# Fitting a nanobody to a response regulator receiver protein

A methionine lies at the centre of the binding site on this target, a response regulator receiver protein from Hyphomicrobiales. It belongs to a helix rich in other methionines, with acidic residues along one side and a loop along the other.

Target sequence: MAKRVLVVEDEMTIAMMIEDMLVDLGHEVVATAARLPSALEVAADGNLDFVILDVNLAGHQSFPVAAVLQQRGIPFAFATGYGPAGIDPAFAGRPVLTKPFTTADLAAVIESVG

Starting nanobody: QVQLVESGGALVQPGGSLRLSCAASGFTNRRDVNSWYRQAPGKEREWVAAIRRGRPSASYEDSVKGRFTISRDDARNTVYLQMNSLKPEDTAVYYCARATIDRGSFEFYWGQGTQVTVSS

Backbone model:
């Protein structure tokens, strides 16, 4: 089933590759956000089914975005180059995609959240 | 084996134009994102523009919108950056980059850089 996805990623080339992977899987990327303020705005107001959320967003931790998504009941997964060790315990149990990840990894995570 | 080679960097006056080229070889993947980055002296490398194979959208960093145009020639496997209305703050080493899926995961590749200098 097609999902409306927000990609939160400060490296634009990576964000666009993730978008291409999502389109290949049959999903729609409704927005990308490279900075915390725009990510918070879309997370608060967007019509979203799923979010890929980079843990480190231009030197800032993205956990405020995760908190908004959790409050809204919007499924999300973290993306990180460091694995799950740096994730705030408030979000334990959320899926984590370790960069670089495969299209299959991405598909599995999206499937796991419904 | 895989290689990205930039060319076209030069010294130009403010208001001038340049076209940078990024010739790619050794890539066999059909899904890619091609980007230009730049690094000014004493600053971090920053993203400038990106274009995707087979998609109409090009994207630009705000300070270059309306002045820079990224394009690609698939027959020559070359990505271009047309830079118009150049300003001294555009002075930097310009790098091309390519993200592609290789052996199931995405990979970054970088060129060696080409110097652009804008001075009066």
């Amino acid at each position: 089933m097609a999902k409306r996805v927000l990609v939160v990623e400060d490296e634009m080339t990576i964000a666009m590759m993730i978008e291409d992977m999502l389109v290949d899987l049959g999903h729609e990327v409704v927005a990308t956000a490279a900075r915390l303020p725009s990510a918070l705005e879309v997370a608060a107001d967007g019509n979203l089914d799923f979010v890929i959320l980079d843990v480190n967003l231009a030197g800032h931790q993205s956990f405020p975005v995760a908190a908004v998504l959790q409050q809204r009941g919007i499924p999300f997964a973290f993306a990180t180059g460091y694995g799950p060790a740096g994730i705030d315990p408030a979000f334990a149990g959320r899926p984590v995609l370790t960069k670089p990840f495969t299209t299959a990894d991405l598909a599995a995570v999206i499937e796991s959240v419904g | 084996q895989v290689q990205l080679v930039e060319s076209g960097g030069a010294l130009v006056q403010p208001g001038g134009s340049l076209r940078l080229s990024c010739a790619a070889s050794g890539f066999t993947n059909r899904r890619d994102v091609n980007s230009w980055y730049r690094q000014a002296p004493g600053k971090e490398r920053e993203w400038v523009a990106a274009i995707r194979r087979g998609r109409p959208s090009a994207s630009y960093e705000d300070s270059v919108k309306g002045r820079f145009t990224i394009s690609r020639d698939d027959a020559r496997n070359t990505v271009y950056l047309q830079m118009n209305s150049l300003k001294p703050e555009d002075t930097a080493v310009y790098y091309c980059a390519r993200a592609t899926i290789d052996r199931g995961s995405f990979e970054f590749y970088w060129g060696q850089g080409t110097q652009v200098t804008v001075s009066s």

Every structure and binding outcome here comes from computation, and nothing has been measured. Residues are numbered sequentially along each chain, without an antibody numbering scheme.

The central methionine is target M17. Each candidate modifies the parent sequence, meaning the best design so far. Edited positions always belong to the binder, and the residues they touch belong to the target.

## CDR3 and the edges of the site

The first candidate combines S105L and F106Y in CDR3. S105 only grazes target P100, F101 and T102, while F106 sits between the target's helix (I14, M17, M21) and loop (K99, P100, F101). The modelled interaction gets much stronger, and both edits enter the parent sequence. L105 rests against the residues that serine grazed. Y106 keeps the ring's contacts except K99, and its backbone hydrogen-bonds to that of target F101. Better coverage of the loop probably helps, though neither edit can take sole credit.

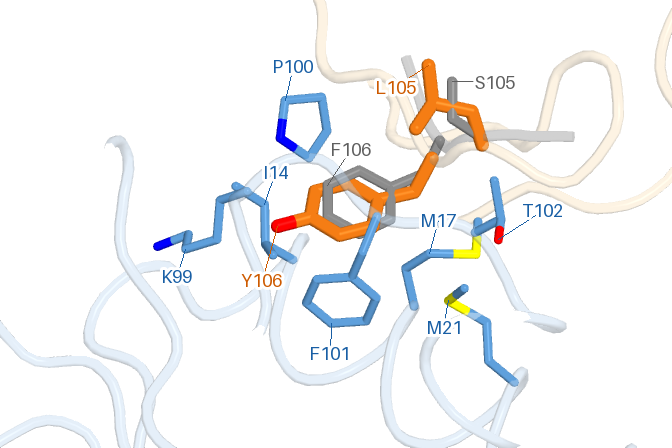
S105L and F106Y beside target I14, M17, M21 and K99 to T102, with old side chains gray, new ones orange and target residues blue. Here and below, any dashes link polar atoms that lie close in one sampled model; the description keeps to bonds found in a majority of the models.

Next come S59V in CDR2 and G104N in CDR3. S59 brushes target M16, and G104 shares a backbone hydrogen bond with target T103. Predicted affinity is lower, so the parent sequence stands. V59 gains firmer contact with M16 and N104 keeps the bond, leaving the decline unexplained by their contacts.

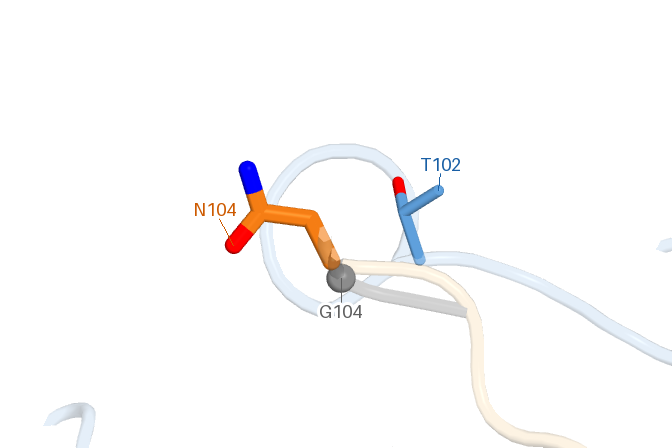
G104N beside target T102.

Y106W enlarges the ring lying against target I14, M17, M21, P100 and F101. The predicted effect is strongly negative, and the edit is dropped. Tryptophan keeps those partners and adds target K99, but binder S35 and Y37 lose some contact with target T13, and binder R52 loses its hydrogen bond to the M16 backbone. The bulkier ring may shift the whole nanobody on the helix.

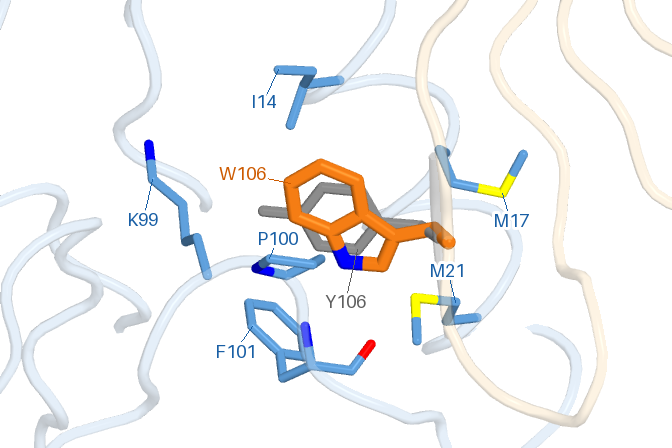
Y106W among target I14, M17, M21 and K99 to F101.

## Along the target helix

R31I in CDR1 and R55G in CDR2 remove positive charges. R31 touches target M17 and forms a salt bridge with D24, while R55 pairs with E19 and D20. The modelled interaction gets much weaker, and neither edit stays. Neither replacement holds a steady contact, and binder Y106 loses its backbone bond. Lost charge pairing with the helix's acidic side is a likely cause.

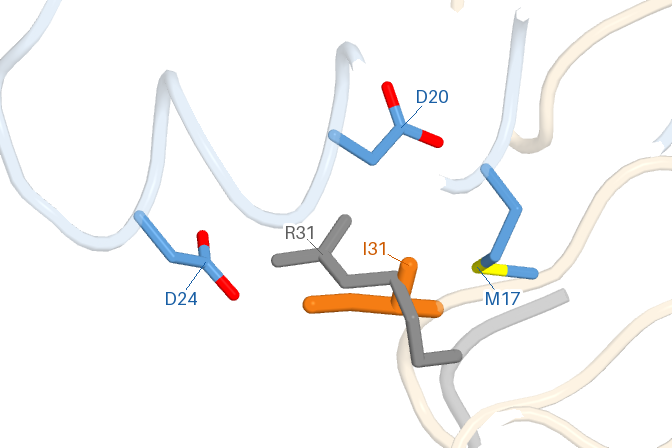
R31I near target M17, D20 and D24.

Another candidate joins V33I in CDR1 with A99V and F108L in CDR3. V33 meets target T13, M16 and M17, A99 meets M17, and F108 covers E11, T13 and I14. Predicted affinity is about the same, and the parent sequence is retained. I33 keeps valine's partners and V99 adds T13 and I14, but L108 gives up T13 and binder Y106 loses its backbone bond. Gains and losses may cancel.

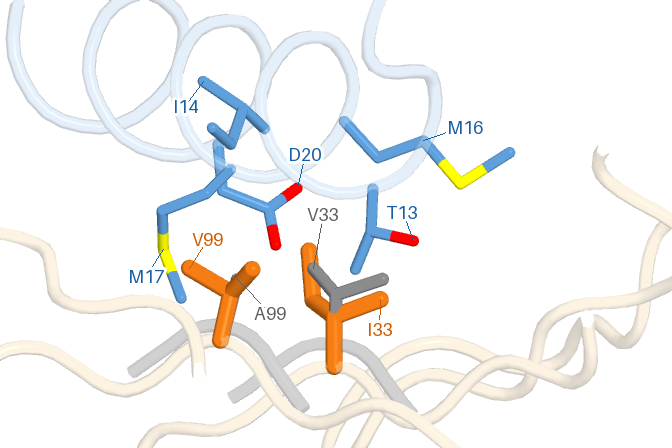
V33I and A99V facing target T13, I14, M16, M17 and D20.

Y106P and F108L replace the ring spanning the target's helix and loop and the ring over target E11, T13 and I14. The pair is predicted to be very harmful and is discarded. P106 touches only target F101, and L108 loses E11. Proline probably cannot fill the space tyrosine leaves, and it also restricts the backbone.

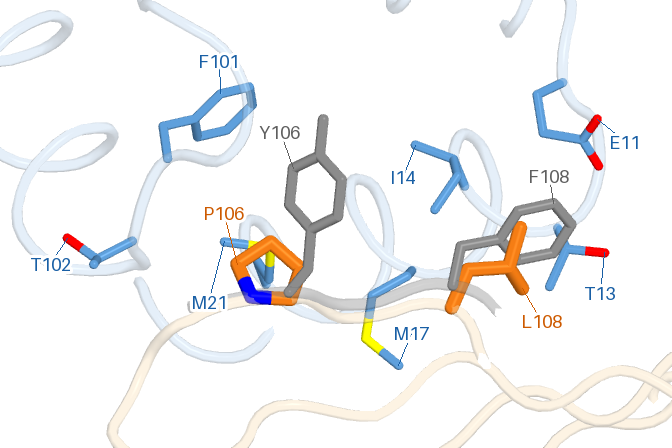
Y106P and F108L with target E11, T13, I14, M17, M21 and F101.

S35K in CDR1 comes with F108M. S35 hydrogen-bonds to target T13, which F108 also touches along with E11 and I14. Predicted affinity is far lower, and the candidate is set aside. No reliable binding arrangement emerges, so new contacts cannot be read. Lysine may be too long for the space serine occupies.

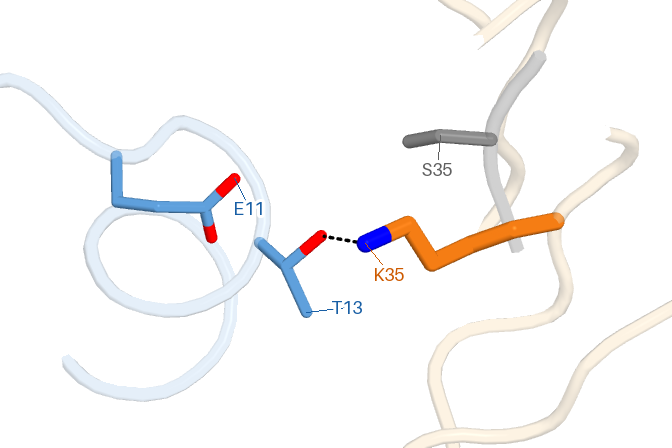
S35K near target E11 and T13.

T100P alters a CDR3 residue that only skims target M17. The predicted effect is strongly negative, so threonine stays. Proline skims M17 too, but contacts move elsewhere: binder R52 and I101 gain contact with target E19 and D20 respectively, while binder S35, Y37 and W47 lose interactions with T13 or M16. A constrained CDR3 backbone may change how the binder sits.

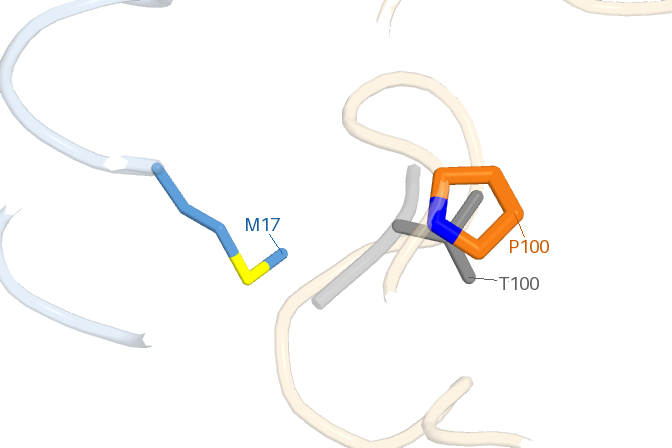
T100P beside target M17.

S35E, S59D and F108M together replace the serine bonded to target T13, the serine near M16 and the ring over E11, T13 and I14. The modelled interaction gets far weaker, and the edits are rejected. The binder cannot be placed with confidence. Added negative charge plausibly suits this acidic surface poorly, although the declines with both lysine and glutamate at 35 also suggest a size limit. Both came with F108M, so the cause stays uncertain.

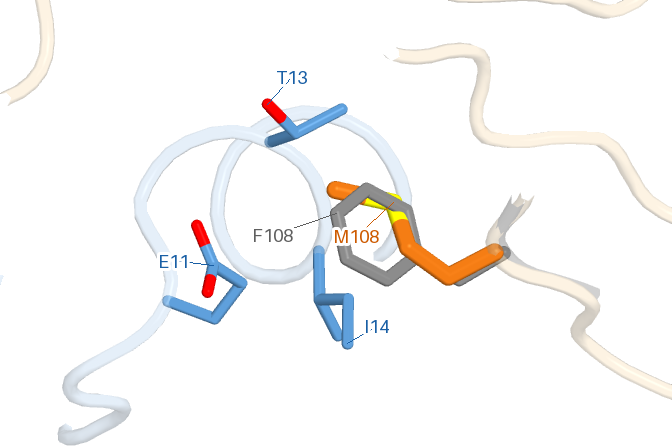
F108M near target E11, T13 and I14, with the candidate laid onto the parent's pose.

V33D is paired with F108L. V33 lies against target T13, M16 and M17, and F108 against E11, T13 and I14. This candidate is predicted to be very harmful and goes no further. Its placement is again unreliable. Since F108L was tolerated in an earlier combination, suspicion falls on aspartate, whose charge would be costly to bury against methionines.

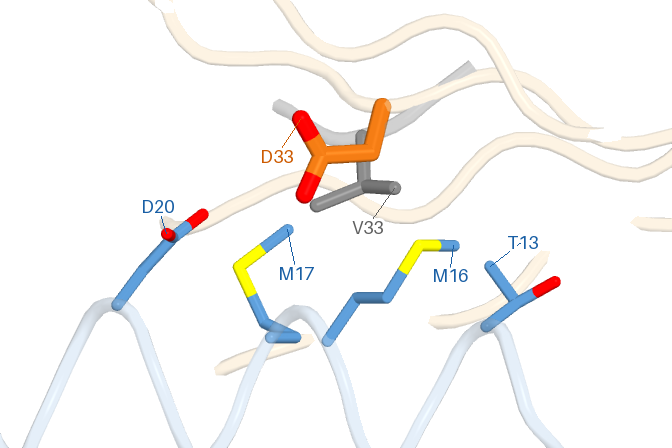
V33D facing target T13, M16, M17 and D20.

## CDR3 over the methionines

I101L moves the branch point of a CDR3 side chain that contacts target M17. Predicted affinity is higher, and L101 joins the parent sequence. Leucine keeps M17 and also reaches target M21. With size and hydrophobicity essentially unchanged, a better-fitting shape is the likely reason.

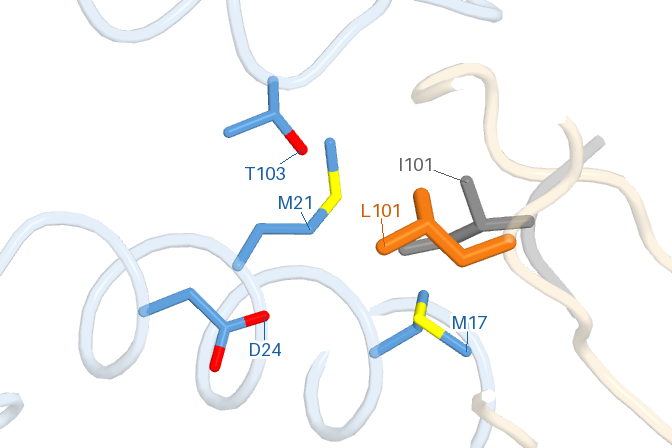
I101L with target M17, M21, D24 and T103.

The next candidate carries R55F, Y106N and F108Y. R55 pairs with target E19 and D20, Y106 spans helix and loop, and F108 covers E11, T13 and I14. The predicted effect is strongly negative, and none is kept. Y108 hydrogen-bonds to E11, but F55 has no stable partner and N106 offers only a hydrogen bond to the target F101 backbone. These polar bonds apparently cannot repay the lost hydrophobic contact and salt bridges.

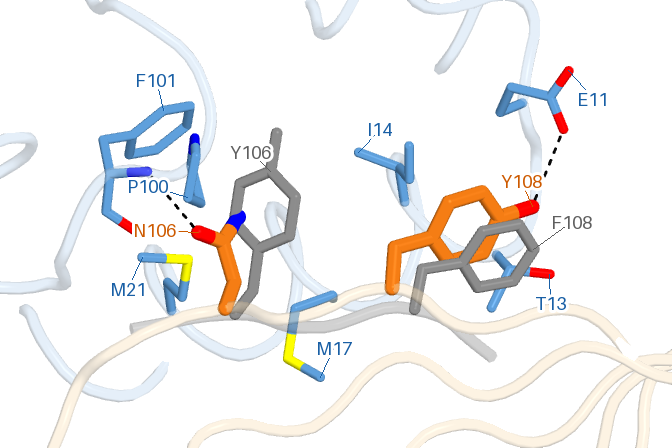
Y106N and F108Y with target E11, T13, I14, M17, M21, P100 and F101.

D32V in CDR1 accompanies L105M and Y106F. D32 lightly touches target M17, L105 lies along target P100 to T102, and Y106 bridges that loop and the helix. Predicted affinity is much lower, leaving the parent sequence in place. V32 makes no steady contact, M105 merely brushes T102, and F106 loses target F101. Binder R55 also loses its salt bridges. A looser hold on the loop may contribute, though no edit is isolated.

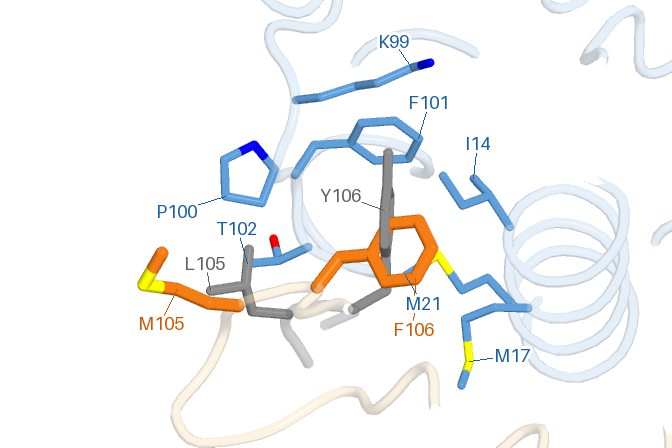
L105M and Y106F beside target I14, M17, M21 and K99 to T102.

## The acidic flank, helix face and neighbouring loop

G54R in CDR2 is combined with A99V and F108L. G54 has no steady partner, A99 touches target M17, and F108 covers E11, T13 and I14. The combination is predicted to be helpful, and all three edits are carried forward. R54 forms salt bridges with target E19 and D20 and leans on V23, while binder R55 loses its bridge to D20. V99 adds T13 and I14, whereas L108 only grazes E11 and I14. Because A99V and F108L brought no gain alongside V33I, R54 is the likeliest contributor, though it is never tested alone.

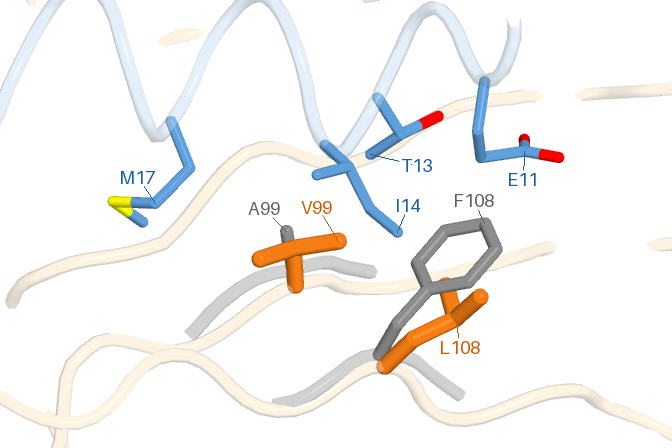
A99V and F108L facing target E11, T13, I14 and M17.

R55N replaces an arginine that now lacks any lasting target contact. The edit is predicted to be harmless, but brings no clear gain and is not adopted. N55 also stays free of the target. With binder R52 and R54 pairing with E19 and D20, a charge at 55 seems dispensable.

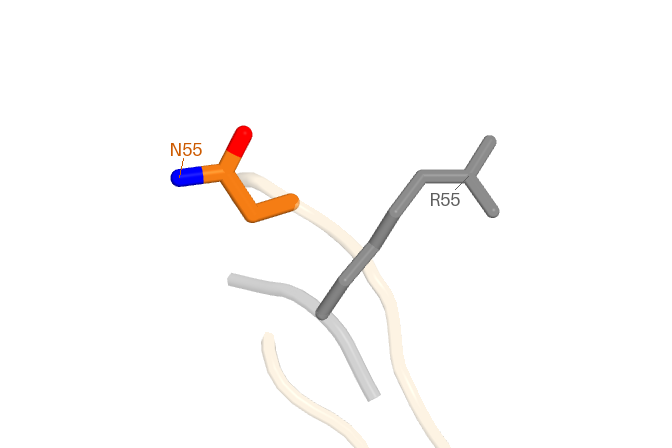
R55N with the parent laid onto the new pose and no target residue close enough to draw.

D32Y and V33I enlarge neighbouring CDR1 residues, the first brushing target M17 and the second meeting T13, M16 and M17. The predicted effect is neutral, and the parent sequence stands. Both replacements keep the same partners, suggesting that the added bulk finds little more surface to cover.

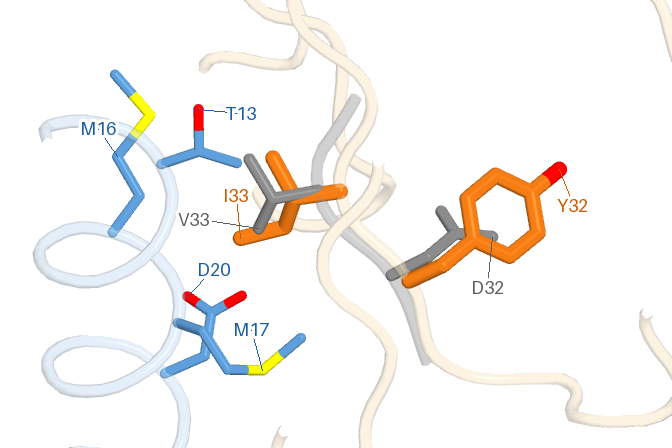
D32Y and V33I near target T13, M16, M17 and D20.

R52I, L105Y and Y106W alter both sides of the interface. R52 in CDR2 touches target M16, bonds to its backbone and pairs with E19 and D20. L105 and Y106 hold the target loop, with Y106 also reaching I14 and M21. The modelled interaction gets much weaker, and the edits are dropped. I52 keeps only nonpolar contact with M16, Y105 keeps only T102, and binder G104 loses its bond to target T103. W106 touches many residues, as it did when predicted to be harmful alone. Lost salt bridges and crowding at the loop may both matter.

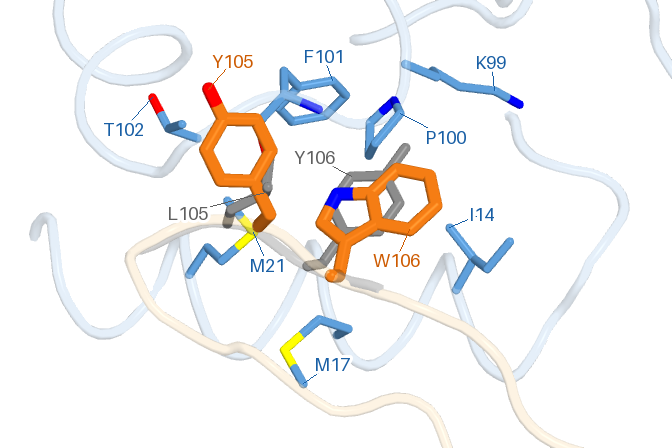
L105Y and Y106W beside target I14, M17, M21 and K99 to T102.

R55N returns with P56G, at CDR2 positions that have no steady hold on the target. Predicted affinity is essentially unchanged, and neither edit is retained. The new residues make no lasting contact either, which probably explains the tolerance.

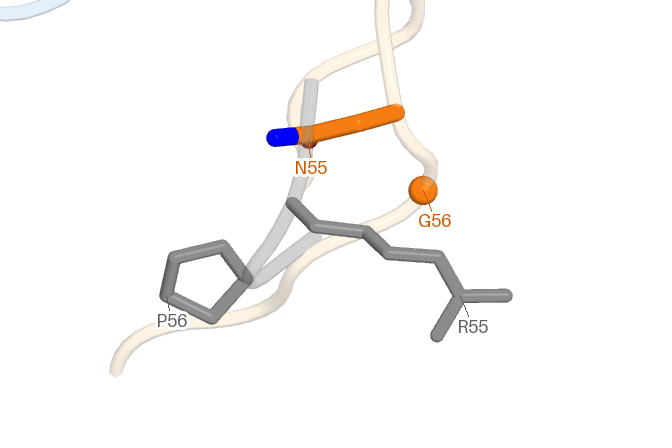
R55N and P56G with the parent laid onto the new pose and no target residue close enough to draw.

V33I and L105R change the valine on target T13, M16 and M17 and the leucine along target P100 to T102. The pair is predicted to be harmless, without displacing the parent sequence. I33 keeps the same partners. R105 loses target F101 but still lies against P100 and T102 and hydrogen-bonds to the P100 backbone, which may compensate.

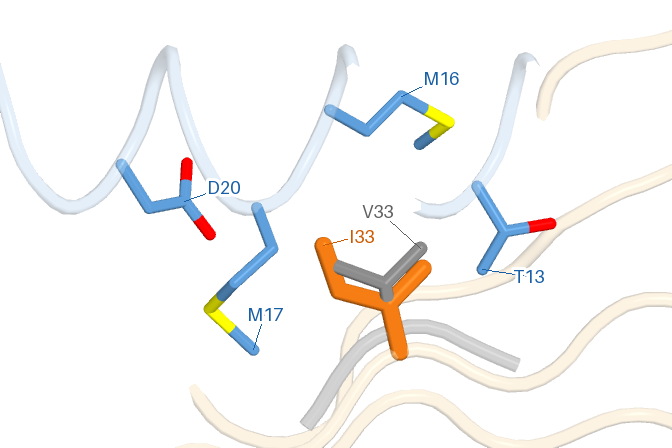
V33I facing target T13, M16, M17 and D20.

## The whole interface

The best design carries G54R, A99V, I101L, S105L, F106Y and F108L. Its predicted affinity is far higher than that of the starting nanobody, and its interface is modelled with confidence.

Final sequence: QVQLVESGGALVQPGGSLRLSCAASGFTNRRDVNSWYRQAPGKEREWVAAIRRRRPSASYEDSVKGRFTISRDDARNTVYLQMNSLKPEDTAVYYCARVTLDRGLYELYWGQGTQVTVSS

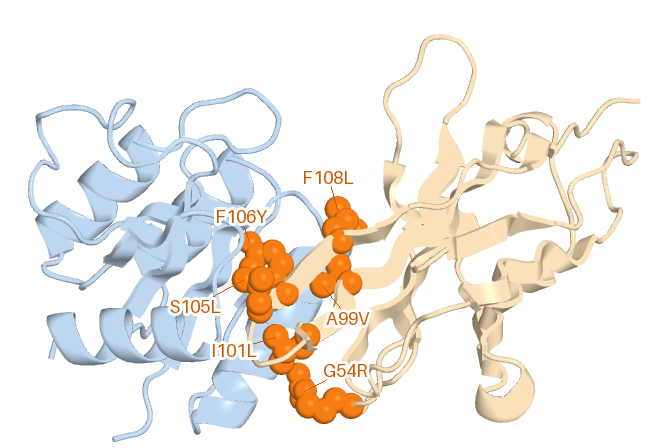
The final complex, with the target pale blue, the binder pale orange and side chains that differ from the start as orange spheres.

The predictions favor hydrophobic cover for the target's methionine-rich helix, supplied by binder V33, W47, A50, V99 and L101, with leucine preferred to isoleucine at 101. At the target loop they favor binder G104 for backbone pairing, a side chain at 105 that lies along the loop, as leucine or arginine does, and tyrosine at 106 to span loop and helix. Around this core, binder arginines at 31, 52 and 54 meet target D24, E19 and D20, while the small S35 and the framework Y37 hydrogen-bond at the target's E11 and T13 end.

The predictions disfavor tryptophan at binder position 106 and proline at 100, each tested alone. Combined edits also argue against losing the ring at 106, placing charge at 33 or a long charged side chain at 35, and removing arginines that hold salt bridges. Binder positions 55 and 56 appear tolerant once R54 is present.